Student: The target is a tail assembly chaperone from metagenomes.

Target sequence: MRKIKIEKWKSKVPKYDEGKIVGTEDKDEDLLIAFNVLIANKKPEEMPRGLDKFRTFGRLSKAFEKADETGFLELEEADYKFLKDSIEKDVPASWGMNANIMKAMEEFLDAKAEE

Starting minibinder sequence: GEKEAEEYSIKQEILESGNLLFLFFKLFLSSESLEEFKEKIEELKEKLFKELSKRYNKKEVKKVLDEVFENVLAFFDFKDEEEFKEIRKVILSQ

The predicted pose of the binder on its target:
């Protein structure tokens, strides 16, 4: 079991209207949103096989919902390794320029296994 | 460029809708048939298209939705109705 503190940060993002940038707006972001992007962009062959895939979806869905309530992402070792692998293989190069995402990922990778 | 930035913004909004993968998973569990699941996915896609098209270029919204939905649907590739129901039954029993 690993426990990761989920902290929100503000990002300034372009505000769009009718396909044009009309300004900027603040958006709350956190590591869960970053994982939403990484998981959705995985190739099918990078997922667990067969039934294990859907069991993983079930566990992650519950863990993310609990993290939204408690501020802590609690993961079994198999699920932690799944997300760690996503960080190591699938992070877009552009994320390296985002200090908040990089800090959150480093904290995730530094999380210790608890007994 | 500007086009890539718009595509990124669209993609972020799609994926921030409660984690699109987990939303598809919940739709899978709540659907009693493969046909119902596919209908719910299309309804979600149309809803997002309408909402995003209010702010973004319709061509870009369609392009990004098509790509993202195709990618996520690949995780829900059932051979037939029998496989759909069997997997759903096992997962719901846990």
């Amino acid at each position: 079991m690993r426990k990761i503190k989920i902290e929100k940060w503000k990002s300034k993002v372009p505000k769009y209207d009718e396909g044009k940038i009309v300004g900027t707006e603040d958006k709350d972001e956190d590591l869960l949103i970053a994982f939403n992007v990484l998981i959705a962009n995985k190739k099918p062959e990078e997922m667990p096989r067969g039934l294990d895939k859907f069991r993983t979806f079930g566990r992650l869905s519950k863990a993310f919902e609990k993290a939204d309530e408690t501020g802590f992402l609690e993961l079994e070792e198999a699920d932690y390794k799944f997300l760690k692998d996503s960080i190591e293989k699938d992070v877009p190069a552009s994320w390296g320029m985002n200090a908040n995402i990089m800090k959150a990922m480093e904290e995730f990778l530094d999380a210790k296994a608890e007994e | 460029g500007e086009k890539e930035a718009e595509e990124y913004s669209i993609k972020q909004e799609i994926l921030e809708s409660g984690n699109l993968l987990f939303l598809f998973f919940k739709l899978f569990l709540s659907s009693e048939s493969l046909e119902e699941f596919k209908e719910k996915i299309e309804e979600l896609k149309e809803k997002l298209f309408k909402e995003l098209s209010k702010r973004y270029n319709k061509k870009e919204v369609k392009k990004v939705l098509d790509e993202v939905f195709e990618n996520v649907l690949a995780f829900f590739d059932f051979k037939d109705e029998e496989e759909f129901k069997e997997i759903r039954k096992v997962i719901l029993s846990q």

Tutor: All the structures and outcomes we discuss are computed predictions, and none is a laboratory measurement.

Student: The first trial puts Gly18His, Arg55Tyr, Ala74Trp and Phe76Ile into the binder. What happens?

Tutor: It scores far below the starting design, which remains our reference, the best design so far. At binder position 76, phenylalanine lies against the target's Phe54 and Phe57, whereas isoleucine reaches only Phe57. Trp74 gains packing on target Pro44, Tyr55 keeps the backbone hydrogen bonds to target Glu18 and Gly19, and position 18 still has no lasting contact. The lost aromatic packing may matter, but no substitution is isolated.

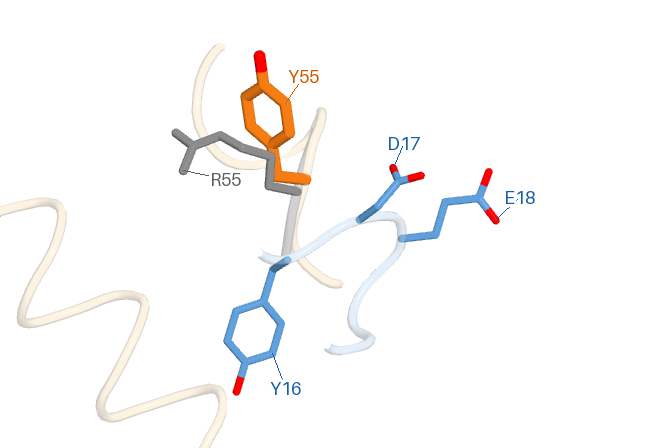
Binder substitution Arg55Tyr, with the old side chain gray, the new one orange, and target Tyr16, Asp17 and Glu18 blue. In every panel, a dashed line is a polar contact in that particular model; the description keeps to bonds found in a majority of the models.

Student: What about Gly18Asn, Phe25Trp, Asn57Tyr and Asn71Glu?

Tutor: The modelled interface deteriorates. Binder Phe25 covers the target's Phe54, Phe57 and Gly58, and the larger tryptophan trades Phe54 for Ser61. Tyr57 now rests against target Glu18 and Gly19, while Asn18 and Glu71 find no steady partner. Exchanging an aromatic neighbor for a small polar one could be part of the cost.

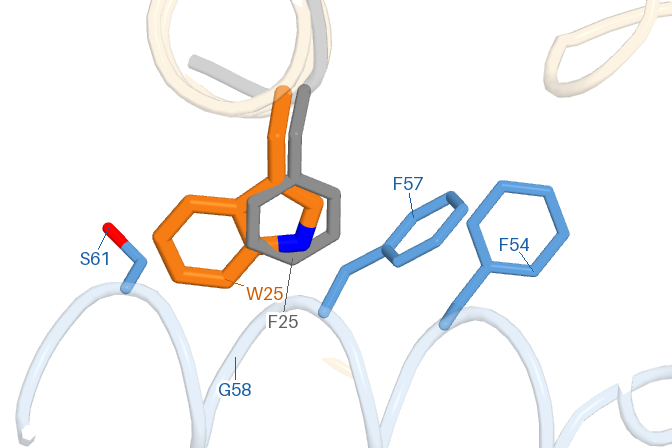
Binder substitution Phe25Trp beside target Phe54, Phe57, Gly58 and Ser61.

Student: And Leu15Gln alone?

Tutor: It is predicted to destabilize the complex. Leucine, in the binder's first helix, sits against target Val37 and Ala40. Glutamine keeps Val37 and adds a backbone hydrogen bond to target Asn36, but leaves Ala40. The hydrogen bonds from binder Glu6 to target Tyr16 and from binder Lys11 to target Asn41 also disappear, so the cost may extend beyond position 15.

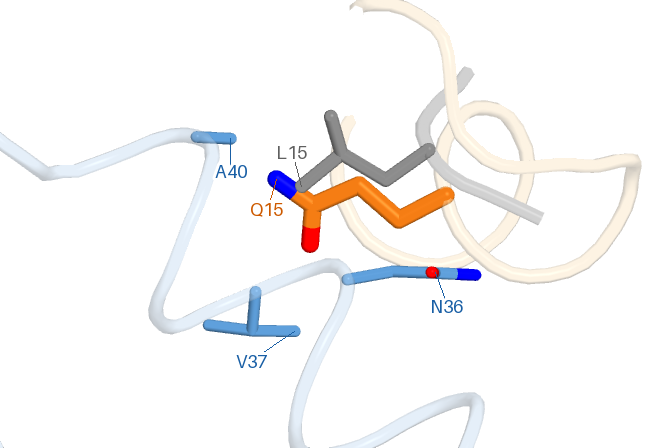
Binder substitution Leu15Gln with target Asn36, Val37 and Ala40.

Student: How does Phe75Asn fare?

Tutor: The modelled interface improves, and this design becomes the reference. In the binder's fourth helix, Phe75 contacts the target's Lys42, Pro44, Met47 and Phe57. Asparagine retains Met47 and Phe57, along with a backbone hydrogen bond to target Lys53. Nearby, binder Asn71 now hydrogen-bonds to the backbone of target Ala40, and binder Ala74 settles onto Pro44, although binder Ile91 loses target Leu51 and Arg55. Removing the bulky ring plausibly lets the fourth helix seat better.

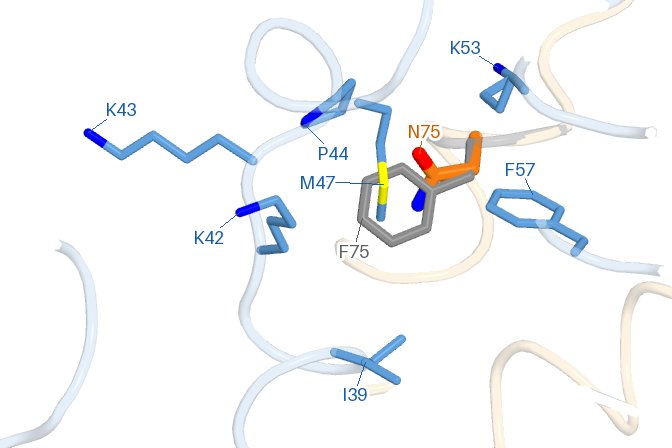
Binder substitution Phe75Asn among target Lys42, Pro44, Met47, Lys53 and Phe57.

Student: With Asn75 carried forward, what does Ser9His do?

Tutor: It scores about level with the reference and is not kept. Serine, in the binder's first helix, already touches target Tyr16. Histidine adds a hydrogen bond to it and reaches target Pro14, but these extra contacts bring no clear benefit.

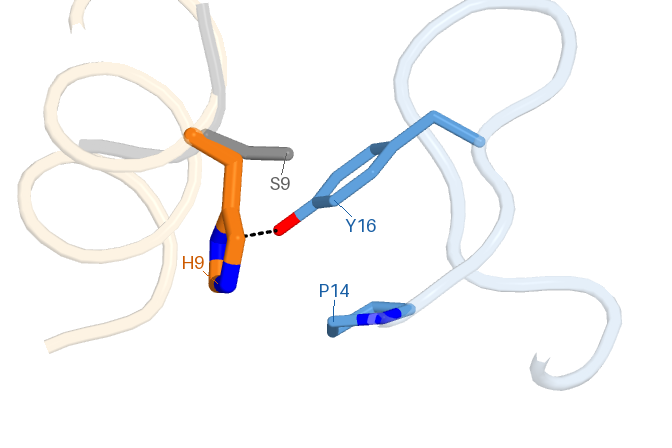
Binder substitution Ser9His next to target Pro14 and Tyr16.

Student: Suppose Ser9His comes with Ala5Leu, Leu21Val and Phe22Leu.

Tutor: That combination is predicted to stabilize the complex, and all four enter the reference. In the binder's second helix, Val21 keeps leucine's contacts with target Ile39 and Phe57. Leu22 holds on to target Leu60 and Phe64 while exchanging Ser61 for Phe57. His9 behaves as before, and Leu5 only grazes target Tyr16 and Ile21. Since His9 alone is neutral, the gain probably needs something among the other three. Smaller nonpolar side chains may fit better around Phe57, though neither is tested separately.

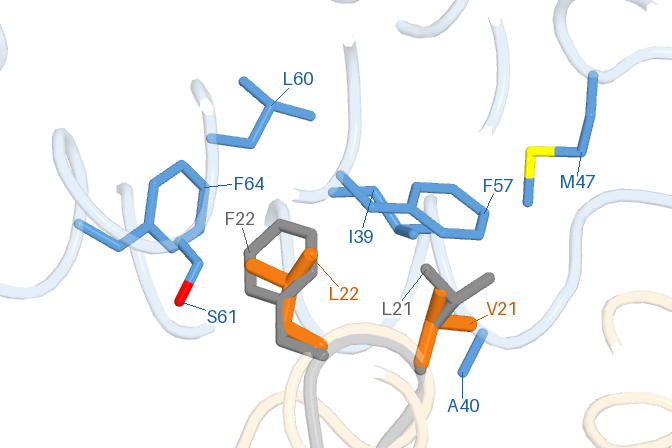
Binder substitutions Phe22Leu and Leu21Val with target Ile39, Phe57, Leu60, Ser61 and Phe64.

Student: What follows from Leu5Gln, Phe28Trp, Arg55Ile and Val90Phe?

Tutor: They are expected to reduce affinity. Trp28 builds a marginal contact with target Phe54 into real packing, and Phe90 does likewise with target Leu51 and Arg55. Binder Ile55 preserves the contact with target Tyr16 and the backbone bonds to Glu18 and Gly19, while Gln5 stays peripheral. The contacts don't explain this decline.

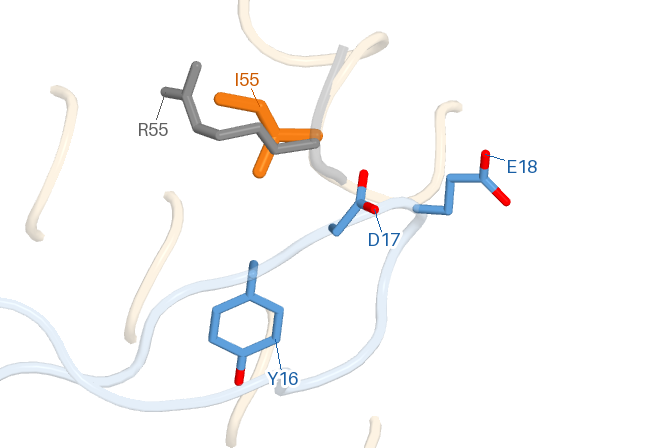
Binder substitution Arg55Ile near target Tyr16, Asp17 and Glu18.

Student: How about Leu15Arg, Glu16Asp, Phe25His and Tyr56Asn?

Tutor: This trial scores below the reference. Arg15 gains hydrogen bonds to target Asn36 and Asn41 but gives up Ala40. The shorter Asp16 keeps the salt bridge to target Lys27 and loses Ile33, and Asn56 only brushes target Tyr16, where tyrosine makes firm contact. His25 retains phenylalanine's neighbors and bonds to the backbone of target Gly58. Taken together, the new polar contacts seem not to repay the lost packing.

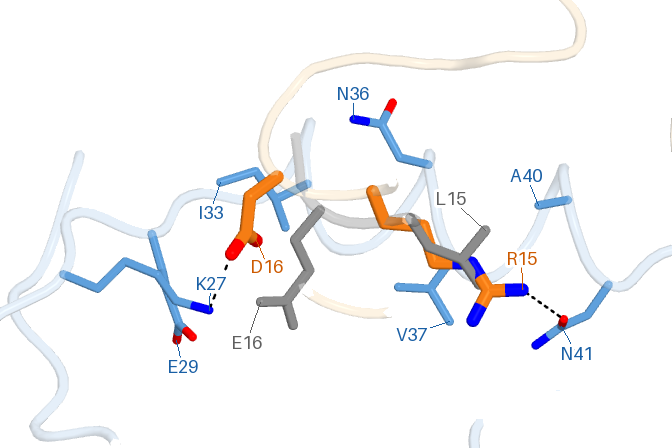
Binder substitutions Leu15Arg and Glu16Asp with target Lys27, Ile33, Asn36, Val37, Ala40 and Asn41.

Student: And Glu6Phe, Val21Ala, Lys26Met and Tyr56Phe?

Tutor: Together they are predicted to destabilize the complex. Ala21 still meets target Ile39 but falls short of Phe57. Uncharged Met26 cannot form lysine's salt bridge with target Glu65 and merely skims Ser61. Phe6 and Phe56 both stay on target Tyr16, with Phe6 also reaching Gly19. The losses at binder positions 21 and 26 are reasonable suspects, but their effects can't be separated.

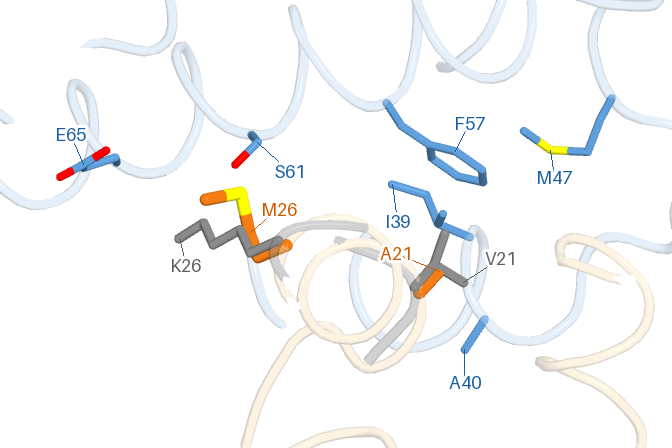
Binder substitutions Val21Ala and Lys26Met with target Ile39, Phe57, Ser61 and Glu65.

Student: What do Glu16Gln, Leu22Ala, Val72Leu and Ile91Leu give?

Tutor: The modelled interface deteriorates. Ala22 touches only target Ser61, abandoning Phe57, Leu60 and Phe64. Gln16 replaces the salt bridge to target Lys27 with a hydrogen bond. Leu91 adds target Leu51, and Leu72 presses on target Ala40, which binder Leu15 and Asn71 no longer engage. Uncovering the hydrophobic patch opposite position 22 is a likely cost, and crowding at Ala40 may contribute.

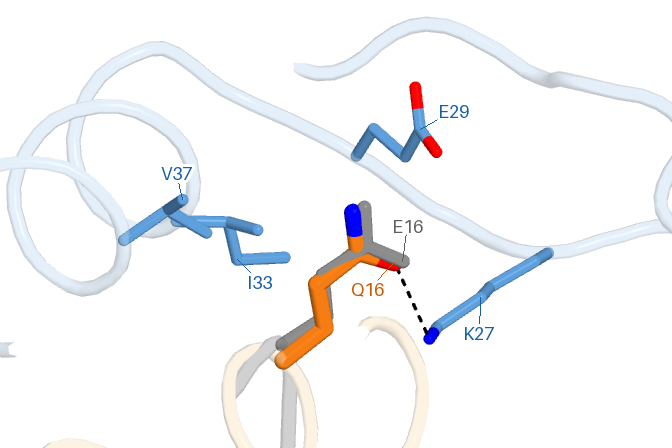
Binder substitution Glu16Gln beside target Lys27, Glu29, Ile33 and Val37.

Student: Next come His9Tyr, Val21Ala, Lys54Leu and Ile87Thr.

Tutor: These are expected to reduce affinity. Tyr9 extends to target Val13 but loses histidine's hydrogen bond to Tyr16. Ala21 this time keeps target Phe57 and loses Ile39, while Thr87 keeps target Phe54 and loses Leu51. Binder position 54 hardly meets the target either way. In both trials containing it, Ala21 appears too small to span Ile39 and Phe57, though it always comes with other substitutions.

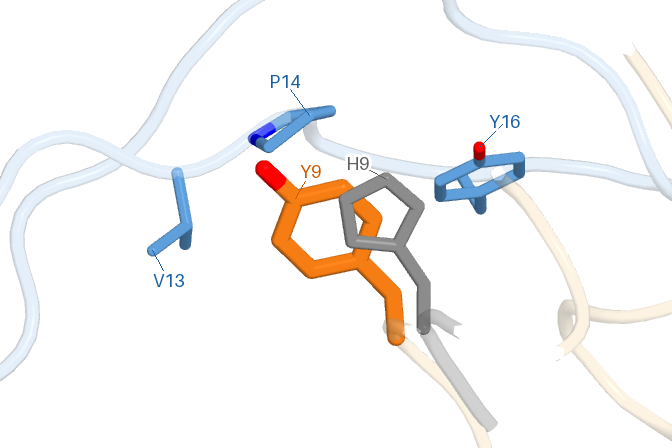
Binder substitution His9Tyr with target Val13, Pro14 and Tyr16.

Student: What does Leu15Asn do by itself?

Tutor: Predicted affinity is essentially unchanged, so leucine stays. Asparagine leaves target Ala40, keeps Val37, and both rests against Asn36 and makes a backbone hydrogen bond to it. Binder Gly18 also bonds to Asn36, while His9 and Lys11 lose their hydrogen bonds to the target. Closer engagement of Asn36 may compensate in a way glutamine does not, although the two trials start from different references.

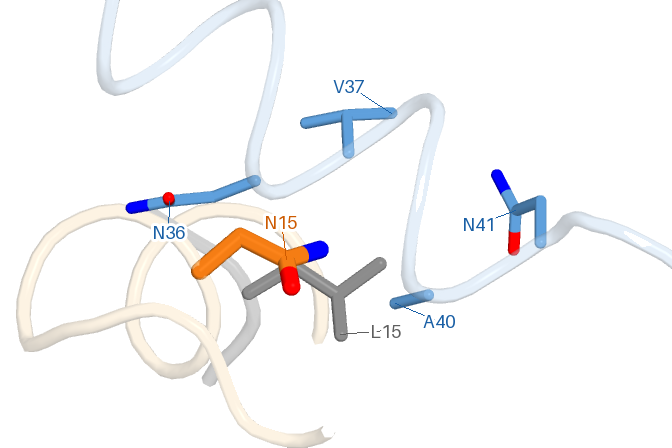
Binder substitution Leu15Asn near target Asn36, Val37, Ala40 and Asn41.

Student: And Val72Arg?

Tutor: It scores below the reference. Valine, in the binder's fourth helix, scarcely reaches target Ala40, whereas arginine hydrogen-bonds to that residue's backbone and to target Asn41. Meanwhile binder Lys11 loses Asn41, binder Leu15 loses Ala40, and binder Leu22 loses target Phe64. The long side chain seems to win its bonds by displacing existing contacts.

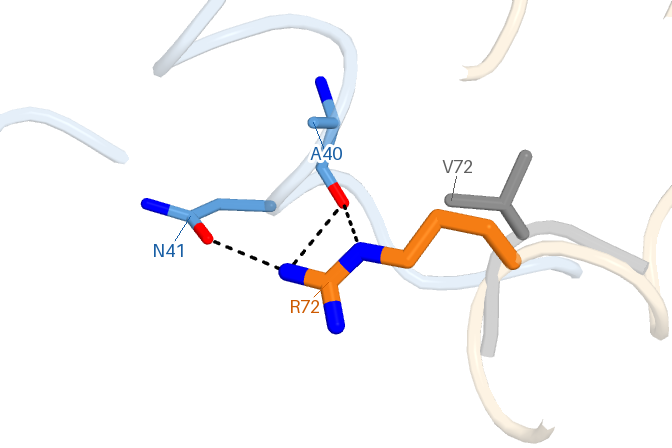
Binder substitution Val72Arg facing target Ala40 and Asn41.

Student: What about Lys11Arg, Lys26Arg, Arg55Lys and Asn71Phe?

Tutor: The modelled interface is about as good as before, and the reference stands. Arg11 loses the hydrogen bond to target Asn41, and Arg26 swaps the salt bridge with target Glu65 for a hydrogen bond to Ser61. Phe71 gives up the bond to target Ala40 and lies along Asn41, Lys42 and Lys43. Lys55 keeps arginine's contacts, including the backbone bonds, which need no particular side chain. Gains and losses may cancel.

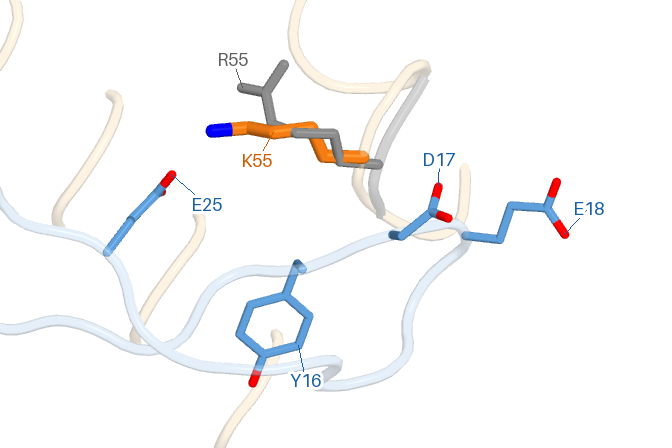
Binder substitution Arg55Lys with target Tyr16, Asp17, Glu18 and Glu25.

Student: Glu16Arg reverses a charge. What is the result?

Tutor: It scores much the same as the reference and is not adopted. Binder Glu16 pairs with target Lys27 but sits near the like-charged Glu29. Arginine pairs with Glu29 instead, and both side chains touch target Ile33. Because the target offers both charges here, either sign can apparently find a partner.

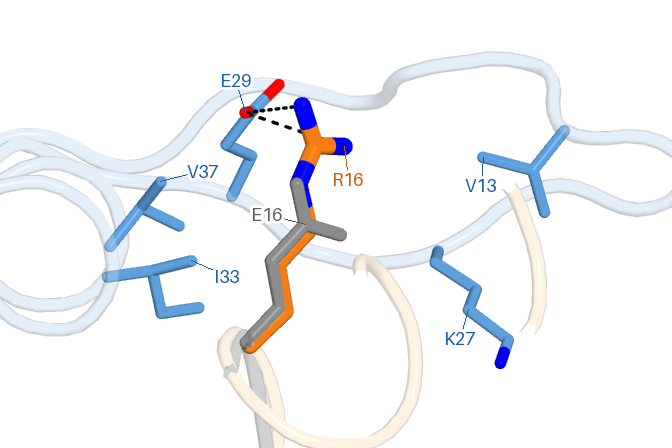
Binder substitution Glu16Arg among target Lys27, Glu29 and Ile33.

Student: And Ala74Met?

Tutor: It is predicted to leave the complex about as stable, so alanine stays. Both side chains contact target Pro44 from the binder's fourth helix, and methionine's extra length finds no further partner.

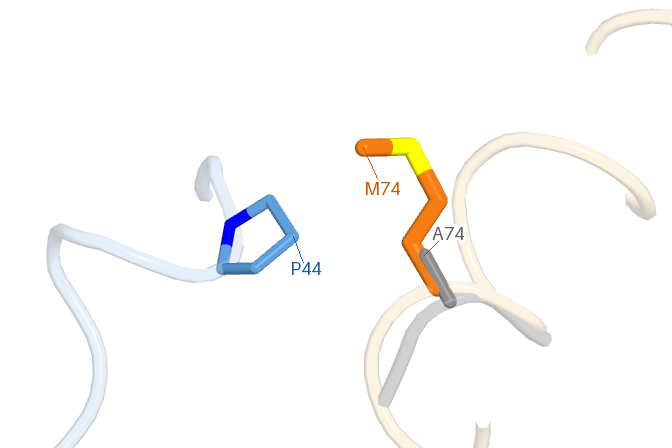
Binder substitution Ala74Met against target Pro44.

Student: Which design is best overall?

Tutor: The one carrying Phe75Asn together with Ala5Leu, Ser9His, Leu21Val and Phe22Leu. It scores far above the start, and its interface is predicted with confidence.

Its sequence: GEKELEEYHIKQEILESGNLVLLFFKLFLSSESLEEFKEKIEELKEKLFKELSKRYNKKEVKKVLDEVFENVLANFDFKDEEEFKEIRKVILSQ

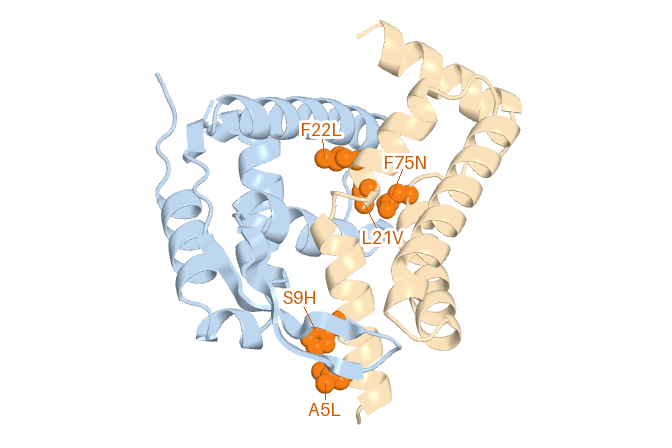
The whole final complex, with the target pale blue, the binder pale orange, and side chains that differ from the start as orange spheres.

Student: So what does this target want from a binder?

Tutor: The predictions favor well-fitted nonpolar cover for the target's Phe54, Phe57 and their neighbors. Binder Val21 spans target Ile39 and Phe57, and Leu22 joins Phe57 to Leu60 and Phe64, so medium-sized aliphatic side chains appear to suit both positions. The binder's aromatic Phe25 and Phe76 each contact Phe54 and Phe57, with Phe78, Ile87 and Ile91 also gathered around Phe54. The clearest single preference is at binder position 75, where compact asparagine is favored over phenylalanine.

Around that core, the best design pairs binder Lys26 with target Glu65 and makes hydrogen bonds from Asn19 to target Asn36, from Asn71 to target Ala40, and from the backbone at position 55 to target Glu18 and Gly19. Some binder positions allow a choice: serine or histidine at 9, leucine or asparagine at 15, glutamate or arginine at 16, and alanine or methionine at 74.

The predictions disfavor glutamine at 15 and arginine at 72. Less certainly, because the substitutions come in groups, they disfavor alanine at 21 or 22 and replacing the phenylalanines at 25 and 76. Extra bulk or a new hydrogen bond is no assurance of a better modelled interface, particularly when existing packing is lost along the way.